The target is the small ribosomal subunit protein bS6 from Bacillota.

Target sequence: MRKYETLFVLKPDLEKEAIEELVGKVKAVIEAAGEIEKVDEWGKRKLAYEIDKKYQEGFYVLVDFKAENSVLDALDHLYKINEQFIRSIVIKKEK

Starting antibody Fv, numbered sequentially along each chain: VH: EVQLVQSGAEVKKPGASVKVSCKASGYTDTDYSIHWVRQAPGQGLEWIGGIYLLVGLSFYRRKFQGRVTMTADTSTSTVYMELSSLRSEDTAVYYCARAEGLSADYLDYWGQGTLVTVSS VL: DVQVTQSPSSLSASVGDRVTITCRSSQSISSPYSGNGISWYLHKPGKAPQLLIYETSKLESGVPDRFSGSGSGTDFTLTISSLQPEDFATYYCQQRYNGEFTFGQGTKVEIK

The predicted pose of the binder on its target:
């Protein structure tokens, strides 16, 4: 398994329970063929630039994980089909 | 070899603004974030904030929110920190430093520092 | 906000001494899935800070192996096994939590 990190941004107006559910979905996708190393909730932050001119802030969550390549496709799918994820990125770690 | 080279020393009056640059060279394909840390005379290290170019995120310690702006020019691999409404307490050496990727808990490469002096 | 407290604030030592500096964080570093760690830096006047230890115990490339780090939970230590003339400096521990970097107040290591 290779090491990765993902940062995803949720809509800023979500209740705590909705945030926990969405984080849970990301964790479940990773854990299907990988391992969570860290979940770090950065919380609500202003964006350096607007997303779709609608959002000037979002709720940021960082996850470090190890996974097989199949997890990357599954994460990409989750992030694209669920409108509550307003921004996302997955980066392979060098070390 | 990664190197961070900062702009030269500045002398400013209270109420002015200062803009410090930090140019990365020797960059690899590894993504990173740039953070600003200062040290006032006789004081410890104080994190100001950071910028993540790939996500379009700049975030600041609450103390500096409203007075600091971090921007980047990716074509020149240069990051800028602008601090406004300067006070004498802002006199410090300002360092830029790198964190690897999004999640590194440490700052592995540091610029040489830029002395900013705020005096009337 | 995270608070990171170092002890002692300063100490006097001779070349060859074993030196131990402690770092306590208000936020536990504990995860069954990942290792968040404390970082340690060396800082001399007129020079940039230098990373010594990352992720609690990993030695940065080019740093002598007389430096070591340990700890877990809220309590961490930096140890210098045999102090050298170039080791007289101020040492900082640092934690990252919720994306923010927090430094301890520093420990100045002086010649006795």

All structures and effects described here come from computation, and none has been measured experimentally.

## Step 1: Heavy-chain Leu53

Substituting heavy-chain Leu53 to Val, in CDR-H2, is predicted to be neutral. Neither residue keeps a consistent contact with the target, so shortening the side chain probably costs little. The starting design remains the baseline.

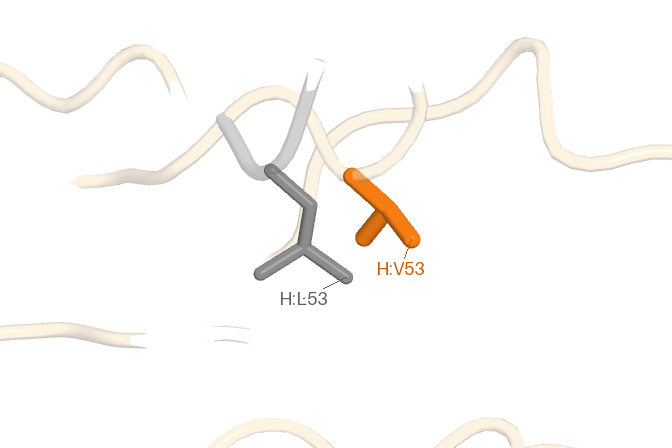
Heavy-chain Leu53 to Val, with the old side chain gray and the new one orange; target residues, blue in other close-ups, are too distant to appear. In every panel, a dashed line is a polar contact in that particular model; a bond that most other predictions lack is treated as absent in the text.

## Step 2: Heavy-chain Asp31 and Glu100

With heavy-chain Asp31 to Asn in CDR-H1 and Glu100 to Leu in CDR-H3, predicted affinity rises. Asp31 rests against target Ile91, whereas Asn31 only grazes target Glu5, Ile91 and Lys92. Position 100 has no stable contact before or after.

Removing two negative charges may suit a surface bearing target Glu5 and Glu94, although heavy-chain Asp29 now lies near the like-charged Glu94. Neither substitution can be credited alone, and both enter the baseline.

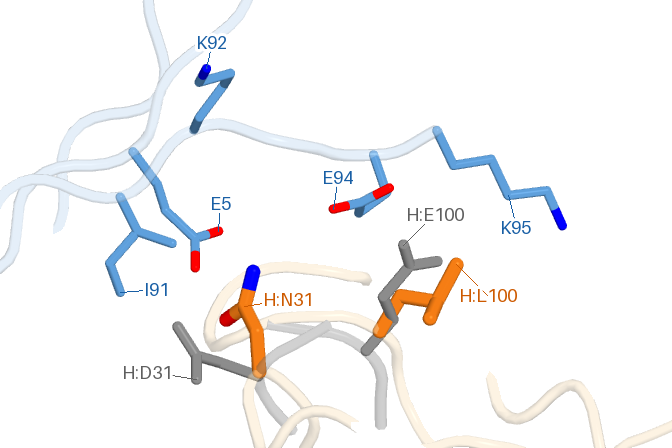
Heavy-chain Asp31 to Asn and Glu100 to Leu, with target Glu5, Ile91, Lys92, Glu94 and Lys95.

## Step 3: Heavy-chain Leu54 and light-chain Pro32

Combining heavy-chain Leu54 to Ile in CDR-H2 with light-chain Pro32 to Lys in CDR-L1 leaves predicted affinity essentially unchanged. Leucine's packing against target Ile91 gives way to faint contact with Ile89 and Ile91, while the lysine, like the proline, merely skims target Lys38 and Val39. Target Arg45 gains packing from light-chain Glu100 but also a nearby positive charge, heavy-chain Arg62. These changes may offset one another, and neither substitution is kept.

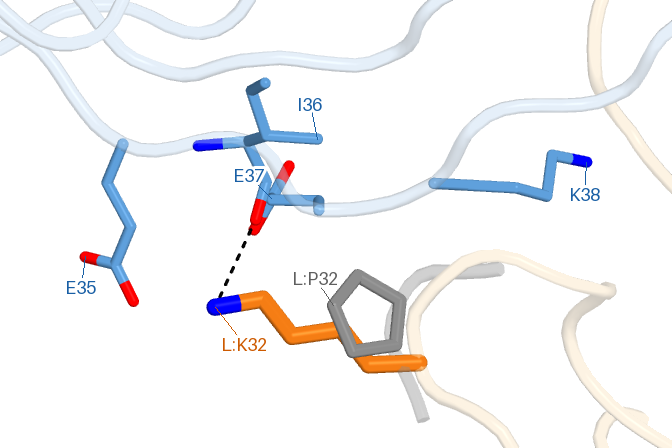
Light-chain Pro32 to Lys, with target Glu35, Ile36, Glu37 and Lys38.

## Step 4: Light-chain Tyr33 and Tyr54

Light-chain Tyr33 to Met in CDR-L1 is paired with framework Tyr54 to Glu in the same chain, and predicted affinity falls sharply. Tyr33 hydrogen-bonds to target Lys27 and packs against Lys27 and Val39. Methionine, lacking the ring and hydroxyl, only brushes target Asp40 and Glu41.

Glu54 forms a salt bridge with target Lys95 where tyrosine had no lasting contact, but the antibody shifts and heavy-chain Ser103 loses its backbone hydrogen bond to target Lys38. Losing Tyr33 is a plausible cause, though the two effects are not separated. The baseline stands.

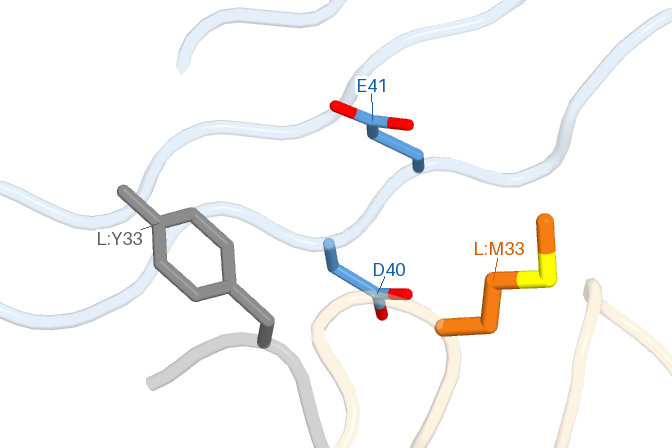
Light-chain Tyr33 to Met beside target Asp40 and Glu41, with the previous antibody superimposed on the new pose.

## Step 5: Light-chain Arg96

Light-chain Arg96 to Tyr, in CDR-L3, is predicted to be strongly deleterious. The arginine makes only marginal contact with target Trp42, yet the tyrosine variant cannot be placed reliably on the target. So slight a contact does not explain the loss. Arg96 is retained.

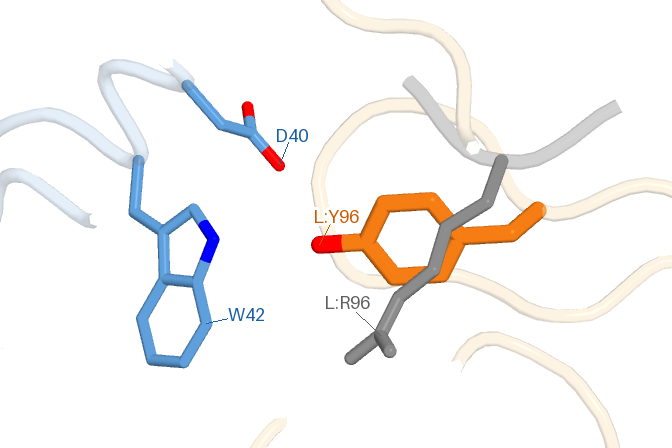
Light-chain Arg96 to Tyr, with target Asp40 and Trp42.

## Step 6: Heavy-chain Asp108

Heavy-chain Asp108 to Pro, in CDR-H3, is predicted to be neutral. Neither residue engages the target persistently, which may be why losing the charge and constraining the backbone are tolerated. The baseline keeps aspartate.

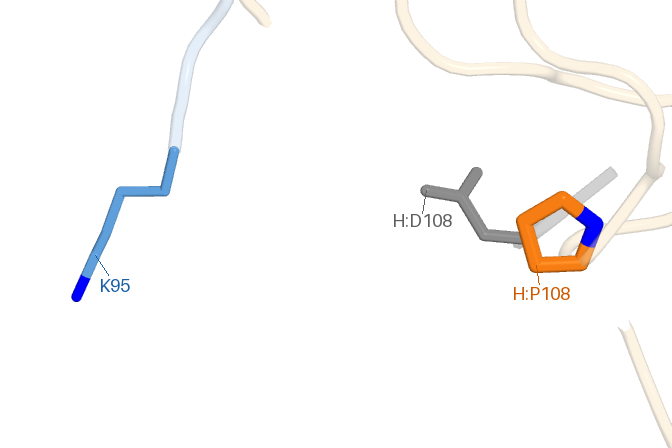
Heavy-chain Asp108 to Pro, with target Lys95.

## Step 7: Heavy-chain Leu102

For heavy-chain Leu102 to His, in CDR-H3, predicted affinity is lower. Both residues make a backbone hydrogen bond to target Glu5 and sit against target Leu7, Trp42 and Leu62, and histidine adds another hydrogen bond to Glu5. This hydrophobic patch probably suits an aliphatic side chain better than a polar ring, even one offering an extra bond. Leucine stays.

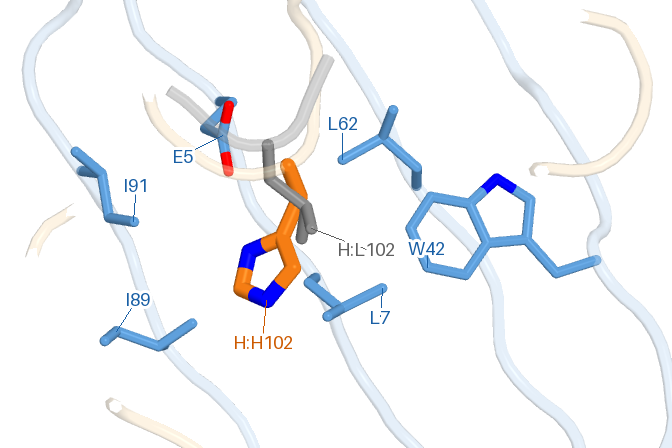
Heavy-chain Leu102 to His, with target Glu5, Leu7, Trp42, Leu62, Ile89 and Ile91.

## Step 8: Light-chain Arg96

With light-chain Arg96 to Ile, predicted affinity falls steeply. The glancing contact with target Trp42 again gives way to a complex with no dependable binding mode. Since aromatic and aliphatic replacements fare alike, arginine may contribute through its charge or by supporting the loop, although the contacts establish neither. The substitution is discarded.

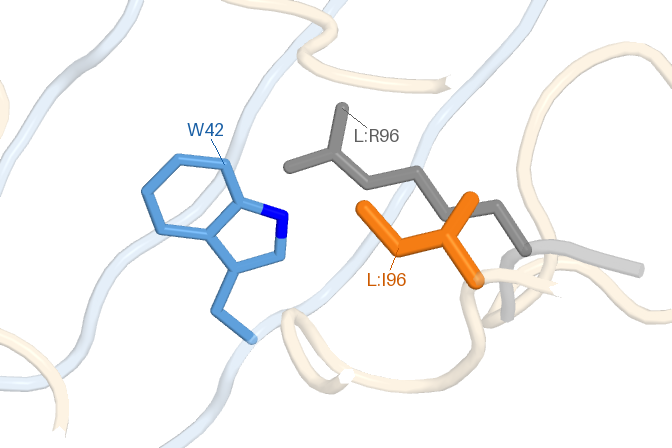
Light-chain Arg96 to Ile, with target Trp42.

## Step 9: Heavy-chain Tyr52

Heavy-chain Tyr52 to His, in CDR-H2, is predicted to be beneficial. Tyrosine packs against target Ile91, whereas histidine scarcely reaches it, and heavy-chain Asn31 now packs there instead. The smaller ring may let CDR-H1 settle against this target strand. His52 joins the baseline.

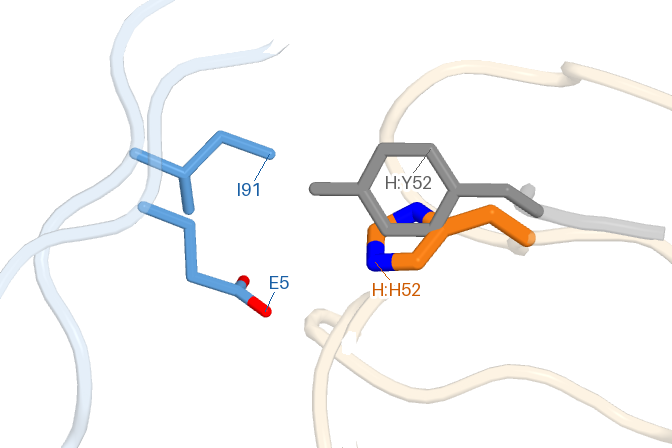
Heavy-chain Tyr52 to His, with target Glu5 and Ile91.

## Step 10: Light-chain Asn98

After light-chain Asn98 to Gly, in CDR-L3, predicted affinity is higher. The backbone hydrogen bond to target Arg45 persists and another forms to target Asp40, while heavy-chain Phe59 gains packing against target Arg45 and Leu47. Having no side chain, glycine probably lets the loop fit more closely. It is carried forward.

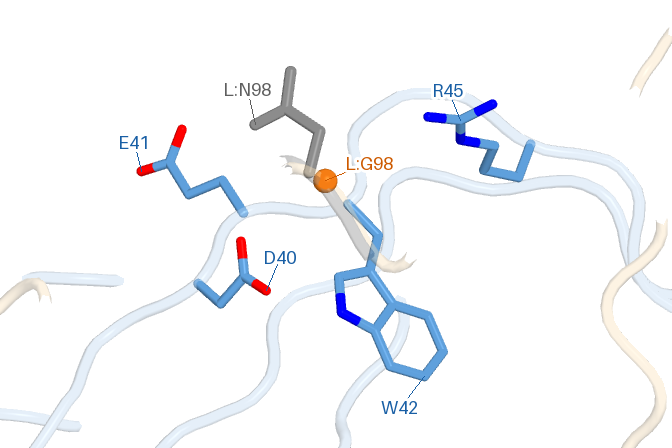
Light-chain Asn98 to Gly, with target Asp40, Glu41, Trp42 and Arg45.

## Step 11: Heavy-chain Gly56

On substituting heavy-chain Gly56 to Asn, in CDR-H2, predicted affinity falls. Glycine shares a main-chain hydrogen bond with target Glu50, whereas asparagine holds no stable contact. Heavy-chain Val55 also loses its packing against target Tyr49, and heavy-chain Asn31 its interactions with target Glu5 and Ile91. A side chain here may disturb the loop conformation, and the baseline is unchanged.

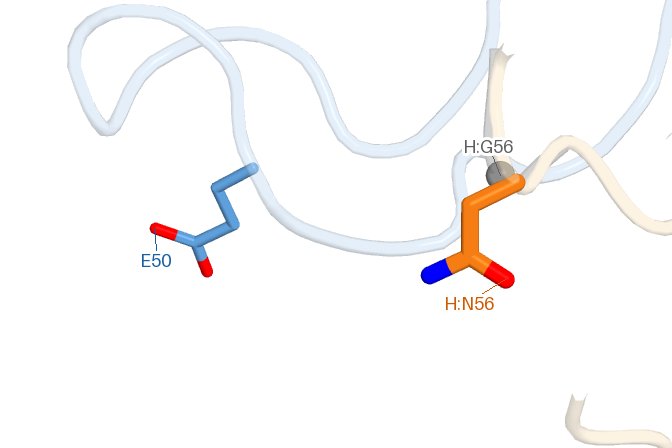
Heavy-chain Gly56 to Asn, with target Glu50.

## Step 12: Heavy-chain Leu57

Heavy-chain Leu57 to Met, in CDR-H2, is predicted to be highly deleterious. Leucine lies against target Trp42, Leu47 and Tyr49; methionine keeps the first two but exchanges Tyr49 for Leu7 and Tyr60. Meanwhile, heavy-chain Val55 loses its packing with target Tyr49, and heavy-chain Gly56 and Asn31 lose hydrogen bonds to target Glu50 and Glu5, respectively. The longer side chain seems to gain contacts by displacing its neighbours, and it is not adopted.

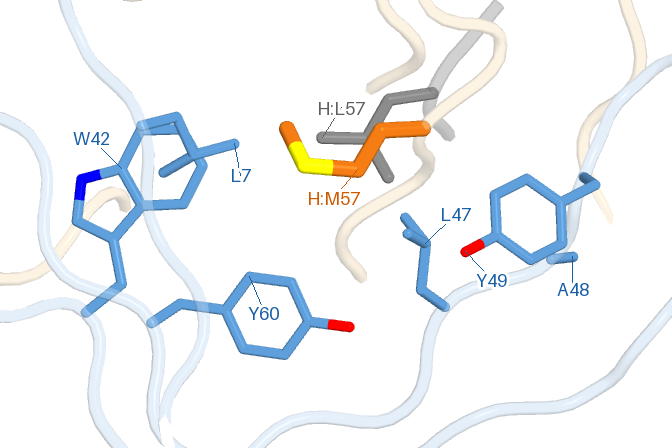
Heavy-chain Leu57 to Met, with target Leu7, Trp42, Leu47, Ala48, Tyr49 and Tyr60.

## Step 13: Heavy-chain Gly56

With heavy-chain Gly56 to Asp, predicted affinity is lower. As with asparagine, the main-chain bond to target Glu50 disappears and heavy-chain Val55 no longer packs against target Tyr49. Heavy-chain Leu57 also loses its packing with target Leu47. Similar results for neutral and acidic residues suggest a need for glycine's size or flexibility more than charge repulsion. Gly56 remains.

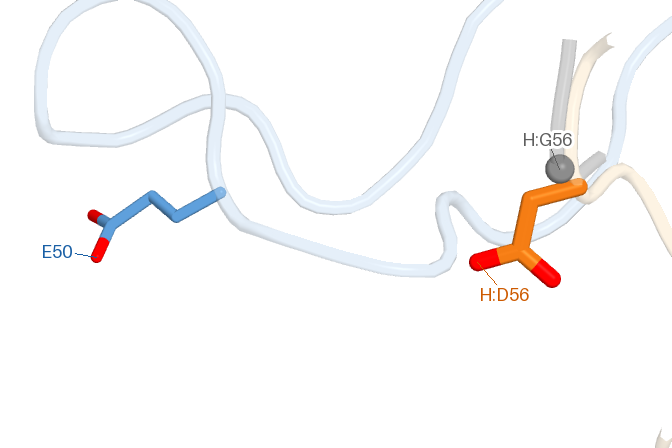
Heavy-chain Gly56 to Asp, with target Glu50.

## Step 14: Heavy-chain Leu102

Heavy-chain Leu102 to Trp makes predicted affinity fall markedly. Tryptophan preserves the backbone bond to target Glu5 and packing with Leu7, but rests against target Trp42 in place of Glu5 and Leu62. CDR-H2 contacts also rearrange: heavy-chain His52 and Leu57 gain packing, while Leu54 and Val55 lose theirs with target Ile91 and Tyr49. As with histidine, a ring appears to fit less well than leucine, and greater bulk may worsen the mismatch. The baseline is retained.

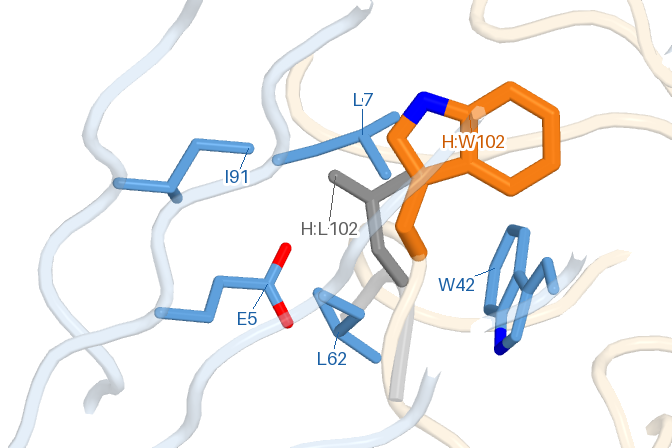
Heavy-chain Leu102 to Trp, with target Glu5, Leu7, Trp42, Leu62 and Ile91.

## Step 15: Light-chain Gly98 and Gly99

Together, light-chain Gly98 to Ser and Gly99 to Pro, in CDR-L3, are predicted to be strongly deleterious. Serine hydrogen-bonds to target Asp40 and packs against Trp42, but the backbone bonds to target Asp40 and Arg45 are lost. Proline leans on Arg45, whereas Gly99 only grazed Asp40 and Trp42, and heavy-chain Phe59 loses its packing with target Arg45 and Leu47. A bulkier, stiffer loop may be responsible, though neither substitution is tested alone. Both are rejected.

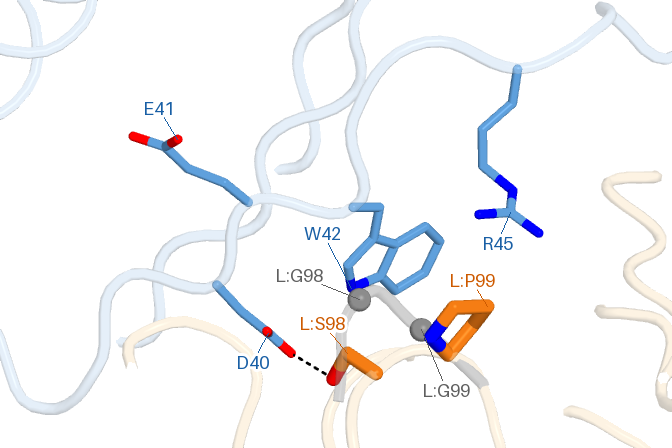
Light-chain Gly98 to Ser and Gly99 to Pro, with target Asp40, Glu41, Trp42 and Arg45.

## The final design and the preferences of bS6

The best design of the series carries heavy-chain Asp31 to Asn, Tyr52 to His and Glu100 to Leu, with light-chain Asn98 to Gly. Its predicted affinity is much higher than that of the starting antibody, and its interface is modelled with confidence.

Final sequence: VH: EVQLVQSGAEVKKPGASVKVSCKASGYTDTNYSIHWVRQAPGQGLEWIGGIHLLVGLSFYRRKFQGRVTMTADTSTSTVYMELSSLRSEDTAVYYCARALGLSADYLDYWGQGTLVTVSS VL: DVQVTQSPSSLSASVGDRVTITCRSSQSISSPYSGNGISWYLHKPGKAPQLLIYETSKLESGVPDRFSGSGSGTDFTLTISSLQPEDFATYYCQQRYGGEFTFGQGTKVEIK

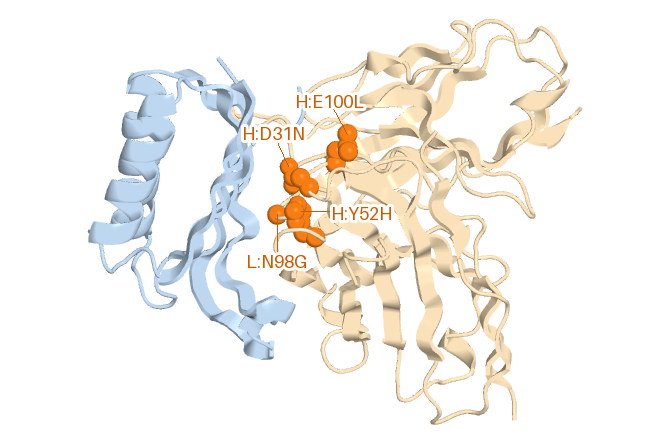
The final complex, with the target pale blue, the antibody pale orange and side chains that differ from the start as orange spheres.

The predictions favor leucine at two hydrophobic sites: heavy-chain position 102, against target Leu7 and Leu62, and heavy-chain position 57, against target Trp42, Leu47 and Tyr49. They favor glycine where the backbone makes the hydrogen bonds, at heavy-chain position 56 and light-chain position 98. Near target Ile91, histidine is preferred to tyrosine at heavy-chain position 52, and heavy-chain Asn31 and Leu100 are jointly preferred to acidic residues.

Polar contacts complete the modelled interface, although these positions are not varied. Heavy-chain Ser103 hydrogen-bonds to target Glu5, Asp64 and Lys93, while heavy-chain Asp105 and light-chain Glu100 form salt bridges with target Lys38 and Arg45, respectively.

The predictions also favor keeping light-chain Arg96 and, less certainly, light-chain Tyr33 and Gly99. In the heavy chain, they argue against aromatic rings at position 102, methionine at 57 and a side chain at 56.